Designing a nanobody against a DUF1654 domain-containing protein

This site on a DUF1654 domain-containing protein poses a mixed chemical problem. Its largely helical surface sets acids and amides beside nonpolar side chains, so a binder must displace water without leaving buried polar groups unpartnered.

Target sequence: MAASNSVTAKTIGTYELMGLRIQKIVNSHAAQKTRCAIVSKGVNELDEDWSQLLSDLEETDGVKVALTETGAAKITWQSPD

Starting nanobody: EVQLVESGGGLVQPGGSLRLSCAASGFTSGKAAMSWVRQAPGKGLEWIGRIYSSGSTGYNPSLKSLVTISRDNSKNTLYLQMNSLRAEDTATYYCARRRASDGWLGTIWGQGTTVTVSS

Predicted starting complex, target first:
């Protein structure tokens, strides 16, 4: 797994791990083509991290987050124009 | 113009203490998770810890006895208190947050502040 991309890789926090997972989805070819990703909290991920991550994304210029009835998040990004 | 500016680094003796600051602008840092990371000369990045918007913290277990992260929301500033410093703590220290930019989700870093622990 990618934890060893650096010779000196160190412990990473749960919020940061979730962030990397979501980053891979958002930055994927498929998501970049549509400027949209639909993501869910993993069963082993913390509610606190999920809530914080969605809040952090909503504060970012050009990013919108919309929750579905099932709790998935639809993340879209585009210029503020 | 989201910016993170670290300060407070310098030369400190072994066993000493130092408080680093990270001044945030262009966003309300108290509403974001904020992280501290460091890079020793010739080494990779090492995660130090994170503070949530709630004020809760999480730390790298190998560093948790040495560091404390806090925040002053009235100054939009994040702090890293370091105690019992050793030569191995010599590094450039960065604060960071996750941010989408130009269609990519990534991490925003400050310029860093350098701490040298030397007798």
């Amino acid at each position: 797994m990618a934890a060893s991309n650096s010779v000196t890789a160190k412990t990473i926090g749960t919020y940061e791990l979730m962030g990397l997972r979501i980053q891979k989805i958002v930055n994927s070819h498929a998501a970049q083509k549509t400027r949209c990703a639909i993501v869910s909290k993993g069963v082993n991920e913390l509610d606190e991290d999920w809530s914080q991550l969605l809040s952090d994304l909503e504060e970012t210029d050009g990013v919108k987050v919309a929750l579905t009835e099932t709790g998935a998040a639809k993340i879209t990004w585009q210029s503020p124009d | 113009e989201v910016q993170l500016v670290e300060s407070g680094g310098g030369l400190v003796q072994p066993g000493g203490s130092l408080r680093l600051s990270c001044a945030a602008s262009g966003f309300t840092s108290g509403k974001a998770a904020m992280s501290w990371v460091r890079q020793a000369p010739g080494k990779g990045l090492e995660w130090i810890g994170r503070i949530y918007s709630s004020g809760s913290t999480g730390y790298n277990p190998s560093l948790k006895s040495l560091v404390t992260i806090s925040r002053d929301n009235s100054k939009n500033t994040l702090y890293l208190q370091m105690n019992s410093l050793r030569a191995e703590d010599t590094a450039t220290y960065y604060c960071a947050r996750r941010r989408a930019s130009d269609g990519w989700l990534g991490t925003i870093w400050g310029q860093g502040t350098t701490v040298t622990v030397s007798s």

All structures and effects on binding here are computed, not measured. Each variant is compared with the parent, the best design so far, which changes only when beaten. Numbering runs sequentially along each chain rather than by an antibody scheme, and residues are the binder's unless introduced as the target's.

1. Ala33 touches target Tyr15, Gln52 and Asp56; Arg50 pairs with target Glu16; Tyr52 and Arg98 hydrogen-bond to target Asp49 and Gln23, respectively. Does A33V+R50E+Y52M+R98Y qualify as an improvement? Prediction: It doesn't; binding falls sharply. No reliable pose emerges. Repulsion between Glu50 and target Glu16 is one plausible cause.

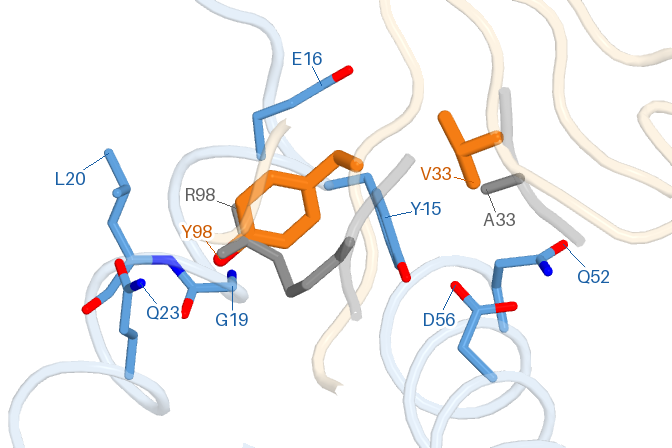
R98Y and A33V (old side chains gray, new orange) near target Tyr15, Gln23 and Gln52 (blue). In every panel, a dashed line is a polar contact in that particular model; the text follows the consensus of the predictions, so the two can differ.

2. Ser35 hydrogen-bonds to target Glu16, and Arg98 to target Gln23. Is S35R+R98T predicted to bind more tightly or loosely? Prediction: Far more loosely. The binder cannot be confidently placed; despite its complementary charge, Arg35 may be too bulky.

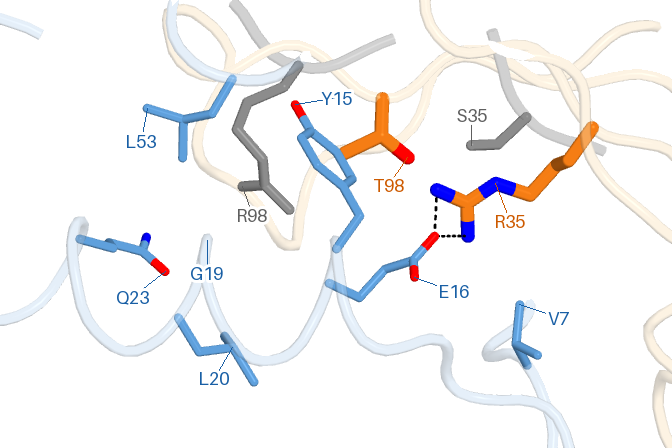
R98T and S35R near target Glu16, Gly19 and Gln23.

3. Ala33 rests against target Tyr15 and Gln52, and Ala100 against target Thr60. Does A33N+A100T improve modelled binding? Prediction: No, it makes it much worse. The pose is too uncertain for contacts to explain why.

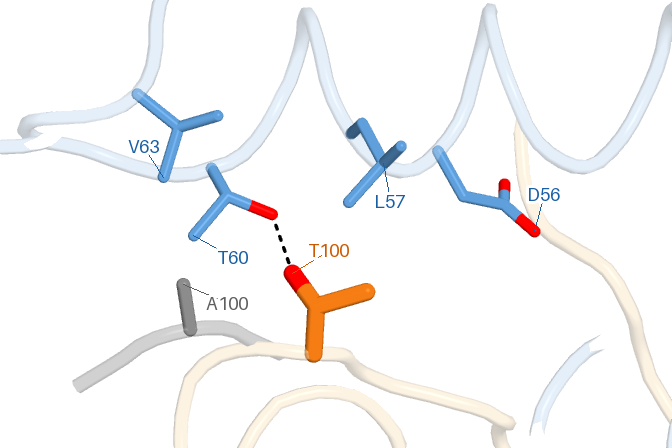
A100T near target Leu57, Thr60 and Val63.

4. Ala32 grazes target Gln52, Asp56 and Glu59, while Arg98 contacts target Gly19 and Gln23. Does A32H+R98L gain computed affinity? Prediction: Yes, and this becomes the parent. His32 hydrogen-bonds to target Asp56, as Ala33 ceases to, and Leu98 meets target Gln23 and Leu53. Either the new bond or the nonpolar packing could be responsible.

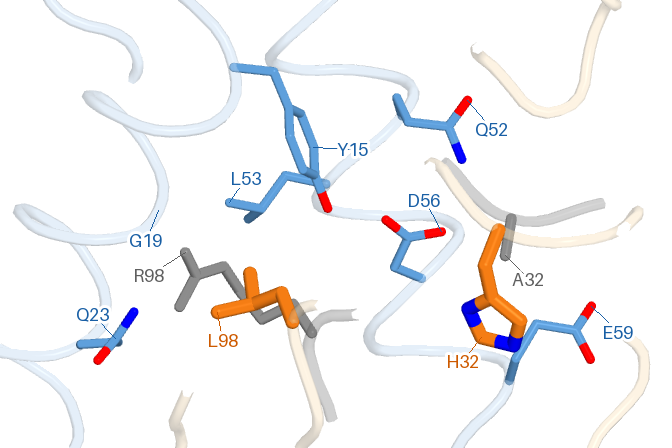
R98L and A32H near target Gln23, Leu53, Asp56 and Glu59.

5. In CDR3, Ala100 touches target Thr60 and Trp104 leans on target Asn27. Does A100M+W104R make the binder less effective? Prediction: No, far more effective, and both mutations are kept. Met100 reaches target Val26, Val63 and Trp77, while Arg104 stays against target Asn27. Covering that hydrophobic patch probably helps, though neither mutation is tested alone.

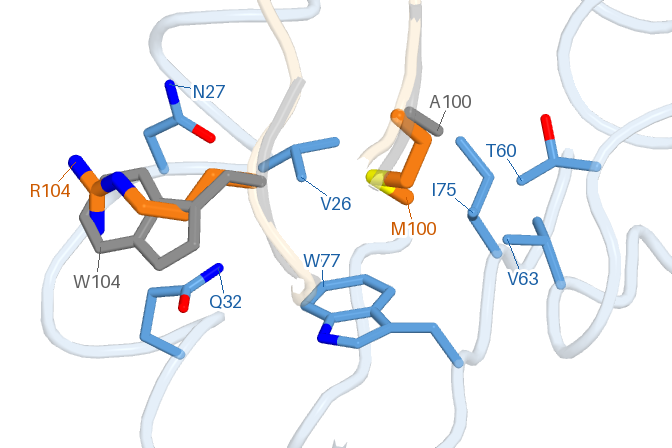
A100M and W104R near target Val26, Asn27, Val63 and Trp77.

6. Ser35 bonds to target Glu16, and Leu98 contacts target Leu53. Is S35T+L98G an advance on the parent? Prediction: No, a large step backward. Thr35 keeps the bond, but Gly98 makes no lasting contact and His32 loses its bond to target Asp56. Glycine may leave a gap and loosen CDR3.

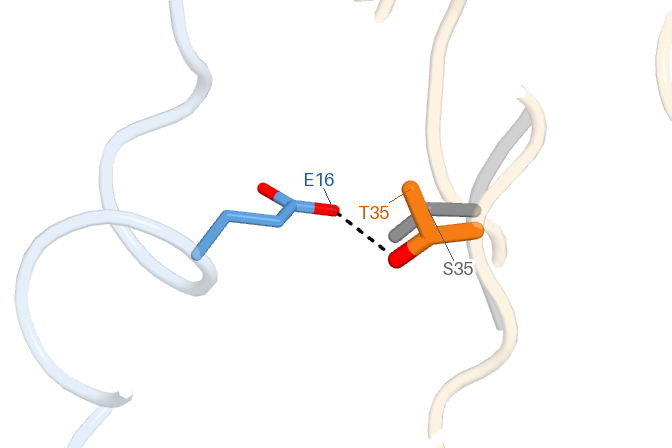
S35T beside target Glu16.

7. Lys31 touches target Glu59, Ser53 and Gly103 bond to target Gln52 and Gln32 respectively, and Arg104 meets target Asn27. If only gains count, does K31R+S53L+G103W+R104S qualify? Prediction: It doesn't; binding drops steeply. Arg31 pairs with target Glu59 and Trp103 reaches target Trp77, but Ser104 nearly disengages and Met100 leaves target Val26. Disturbed CDR3 packing may outweigh the additions.

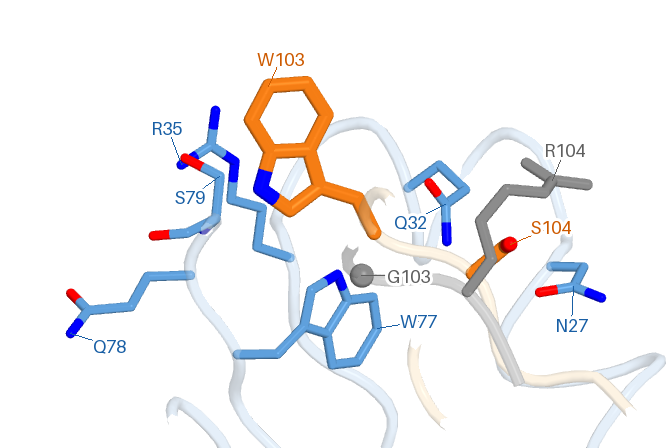
G103W and R104S near target Asn27, Gln32 and Trp77.

8. Ser35 bonds to target Glu16, and Met100 covers the hydrophobic patch. Should S35Y+M100Y be expected to bind more tightly or loosely? Prediction: Much more loosely. Tyr35 touches target Glu16 without bonding; Tyr100 bonds to target Trp77 but misses target Val26. Either ring may fit poorly.

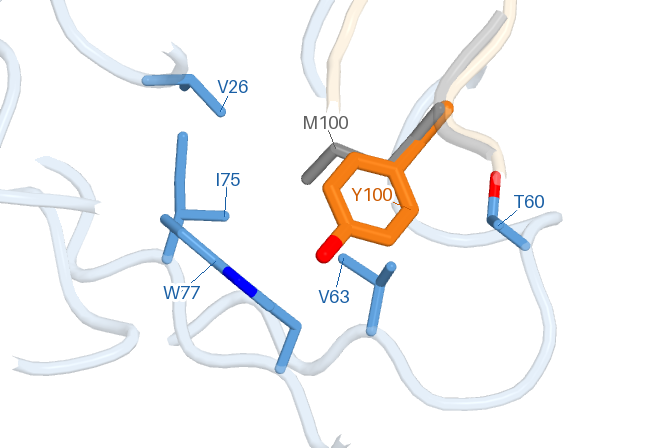
M100Y near target Val26, Thr60, Val63 and Trp77.

9. Lys31 lies against target Glu59, and Met100 against target Val26, Val63 and Trp77. Does K31R+M100L improve computed binding? Prediction: No, it worsens it. Arg31 adds a salt bridge to target Glu59, while Leu100 trades target Val26 for target Leu57. A branched chain may span the patch less well.

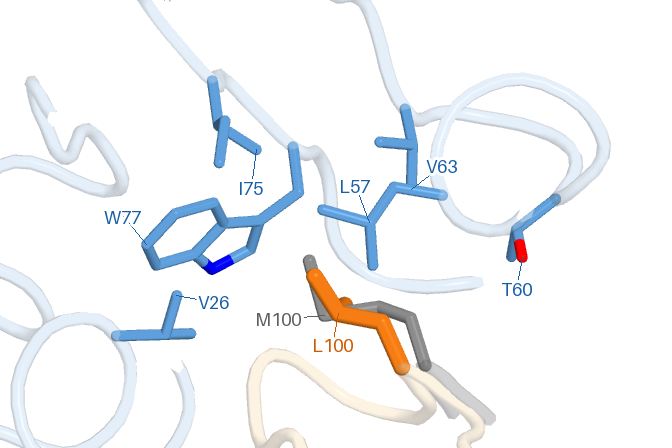
M100L near target Val26, Leu57, Val63 and Trp77.

10. His32 bonds to target Asp56, Ala33 touches target Tyr15 and Gln52, and Asp102 and Gly106 skim target Pro80 and Gln23, respectively. Does H32A+A33S+D102N+G106K raise predicted affinity? Prediction: Yes, and this becomes the parent. Ala32 gives up the bond to target Asp56, and Ser33's backbone supplies one. Arg97 now forms salt bridges with target Asp56 and Glu59, and Arg99 with the latter. Asn102 and Lys106 remain peripheral, but the more positive net charge may suit this acidic surface.

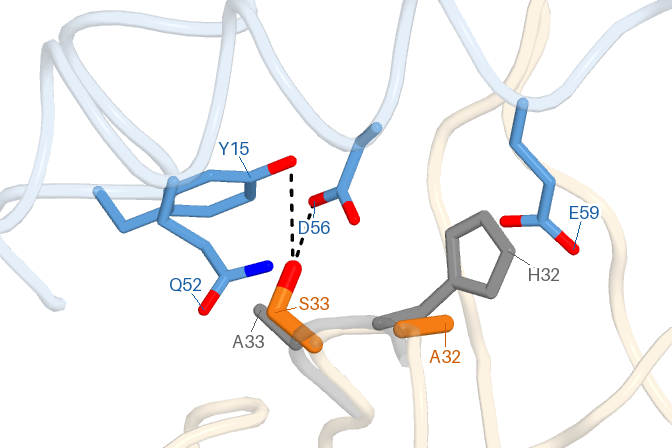
A33S and H32A near target Tyr15, Gln52, Asp56 and Glu59.

11. Arg104 bonds to the backbone of target Asn27, and Leu105 nestles among target Ile22, Gln23, Val26 and Leu57. Does R104Q+L105H leave the binder less effective? Prediction: Yes, far less. No dependable pose results. Polar histidine may be ill suited to leucine's largely hydrophobic niche.

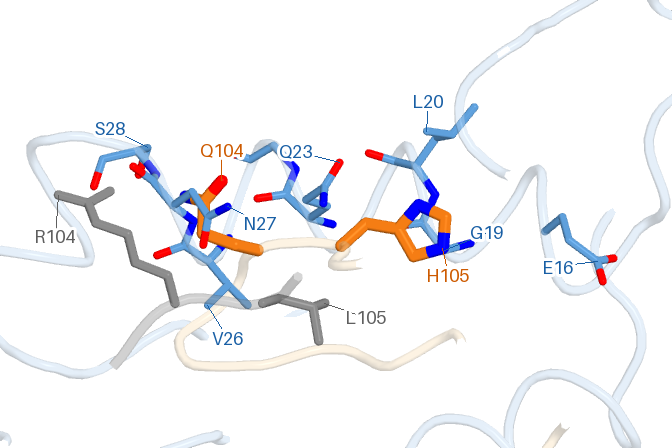
L105H and R104Q, laid onto the parent's pose, near target Gln23, Val26 and Asn27.

12. Ala32 only brushes the target, while Gly103's backbone bonds to target Gln32 and Trp77. Does A32S+G103L improve on the parent? Prediction: No, it is a major setback. The binder shifts, Leu103 occupies the hydrophobic patch, and framework Trp47 loses target Glu16. Leucine may compete with Met100 for space.

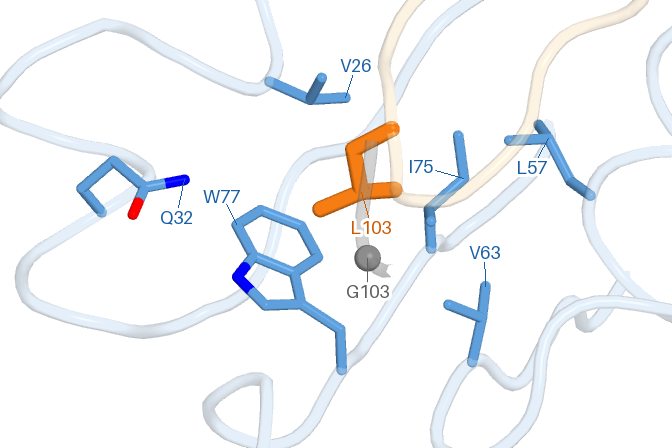
G103L, with the old binder laid onto the new pose, near target Val26, Val63 and Trp77.

13. Ser53 bonds to target Gln52, and Met100 spans the patch. Does S53L+M100F qualify as a gain? Prediction: It doesn't; binding is about flat. Leu53 keeps the backbone bond to target Gln52, and Phe100 covers target Val26, Leu57, Val63, Ile75 and Trp77. A nonpolar ring seems an adequate substitute for methionine.

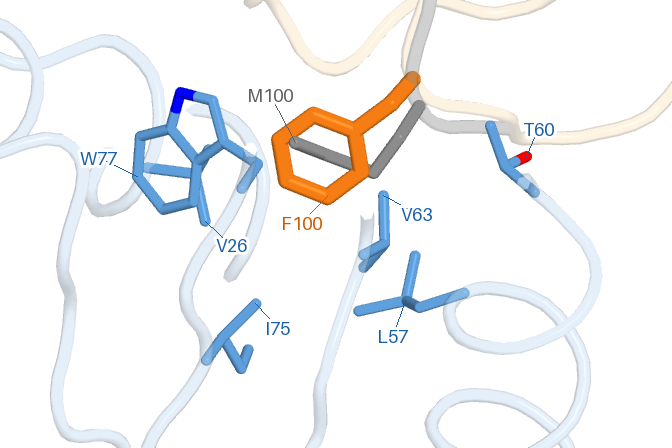
M100F near target Val26, Leu57, Ile75 and Trp77.

14. Ser33's backbone bonds to target Asp56, and Arg99 pairs with target Glu59. Is S33F+R99H modelled as a tighter or looser binder? Prediction: Looser. Both interactions disappear, and as Phe33 reaches target Glu16, Arg50 loses its salt bridge there. Poorer charge pairing is a likely cause.

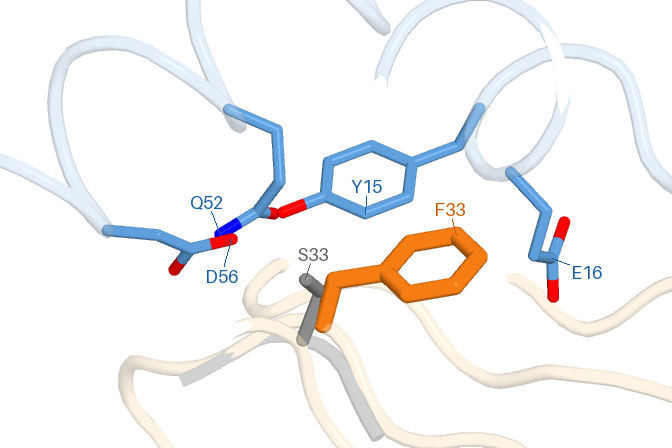
S33F near target Tyr15, Glu16, Gln52 and Asp56.

15. Arg97 and Arg99 engage the target's acids, Met100 covers the patch, and Asn102 grazes target Pro80. Does R97S+R99L+M100F+N102F improve modelled binding? Prediction: No, it makes it much worse. Phe100 still covers the patch, but the other new residues make no stable contact. Since Phe100 is tolerated in variant 13, the lost salt bridges are likelier culprits.

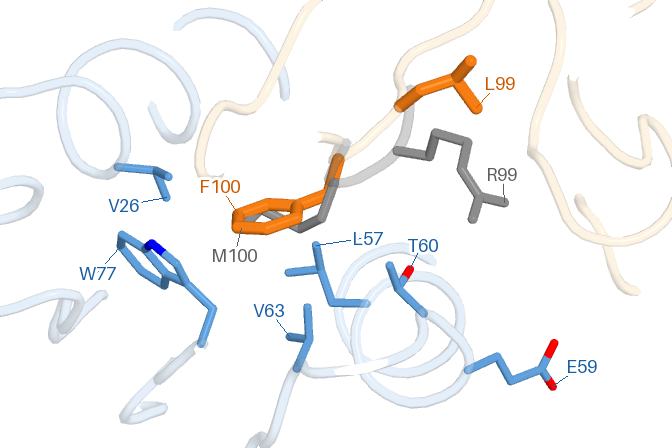
M100F and R99L near target Val26, Glu59 and Trp77.

16. In CDR2, Tyr52 bonds to target Asp49; in CDR3, Arg99 pairs with target Glu59. Does Y52I+R99S gain predicted affinity? Prediction: No, affinity falls greatly. Ile52 still touches target Glu48 and Gln52, but both polar links vanish, as does Arg50's salt bridge. Leaving target acids unpartnered probably contributes.

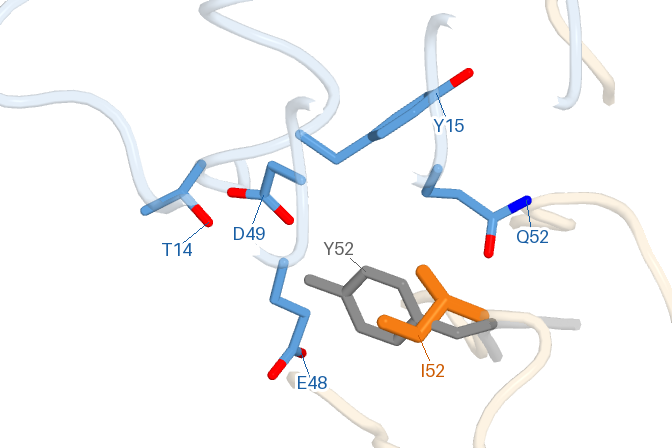
Y52I near target Glu48, Asp49 and Gln52.

17. Ser35 skims target Glu16, Arg50 pairs with it, Met100 covers the patch, and Arg104 bonds to target Asn27. Does S35T+R50L+M100Y+R104T render the binder less effective? Prediction: Yes, much less. Thr35 and Tyr100 bond to target Glu16 and Trp77, respectively, but apparently cannot offset losing Arg50's salt bridge and Arg104's hydrogen bond.

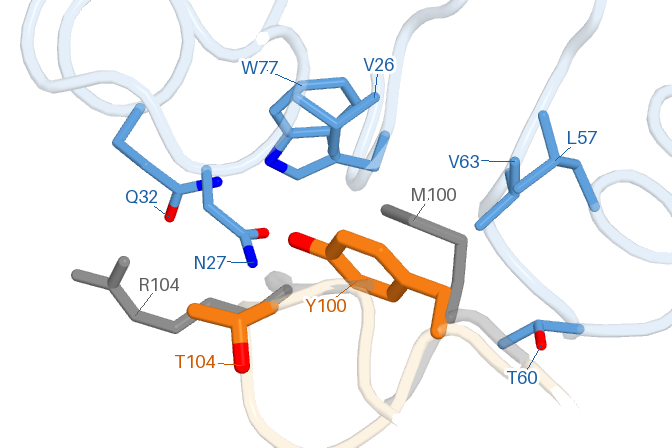
M100Y and R104T near target Asn27, Gln32 and Trp77.

18. Thr28 and Lys106 graze target Glu59 and Gln23 respectively, Ser33 touches target Tyr15 and Gln52, and Met100 spans the patch. Is T28S+S33L+M100I+K106G an improvement? Prediction: No, a step backward. Leu33 preserves serine's contacts, but Ile100 reaches only target Leu57 and Val63. Reduced coverage and lost positive charge may both matter.

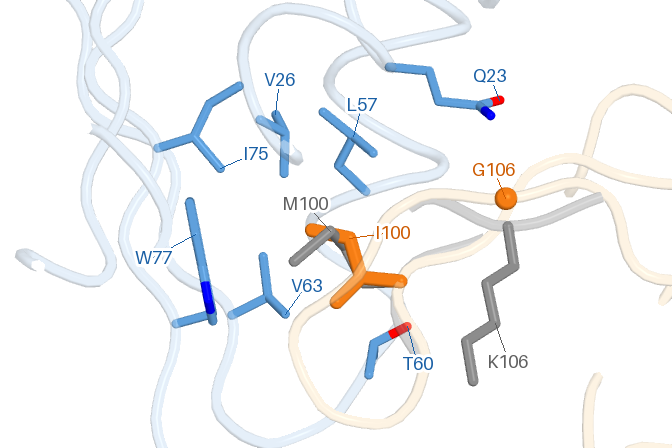
M100I and K106G near target Gln23, Val26, Leu57 and Val63.

19. In CDR1, Phe27 brushes target Glu59, and Ser33 contacts target Tyr15, Gln52 and Asp56. Does F27R+S33H qualify as an advance? Prediction: It doesn't; binding is roughly unchanged. Arg27 pairs with target Asp61 and His33 reaches target Glu16, while Arg50 and Arg97 lose their bridges to target Glu16 and Asp56, respectively. Gains and losses may cancel.

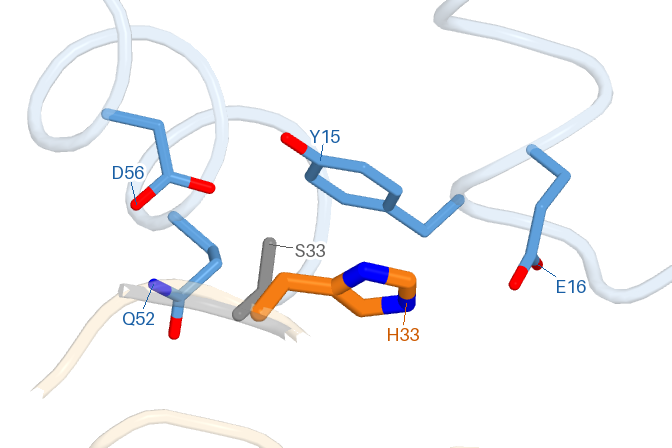
S33H near target Tyr15, Glu16, Gln52 and Asp56.

The best design is variant 10, predicted to bind far better than the start. It carries A33S+R98L+A100M+D102N+W104R+G106K, with position 32 back to alanine.

Final sequence: EVQLVESGGGLVQPGGSLRLSCAASGFTSGKASMSWVRQAPGKGLEWIGRIYSSGSTGYNPSLKSLVTISRDNSKNTLYLQMNSLRAEDTATYYCARLRMSNGRLKTIWGQGTTVTVSS

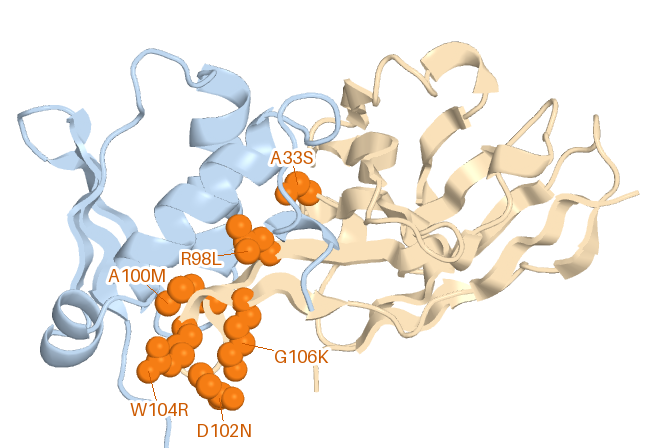
The final complex, with the target pale blue, the binder pale orange and side chains that differ from the start as orange spheres.

What does this target want from a binder? Because mutations come in groups, individual preferences are inferences. The predictions favor positive charge facing the acids: Arg50 at target Glu16, Arg97 at target Asp56 and Glu59, and Arg99 at target Glu59. Trp47 and Tyr52 add aromatic packing and hydrogen bonds to target Glu16 and Asp49, respectively.

In CDR3, they favor methionine, or perhaps phenylalanine, at 100 to span target Val26, Val63 and Trp77, along with leucines at 98 and 105, glycine at 103 and arginine at 104. They disfavor variants with bulk at 35 or 103, with leucine, isoleucine or tyrosine at 100, with histidine at 105, or without the arginines that face the target's acids.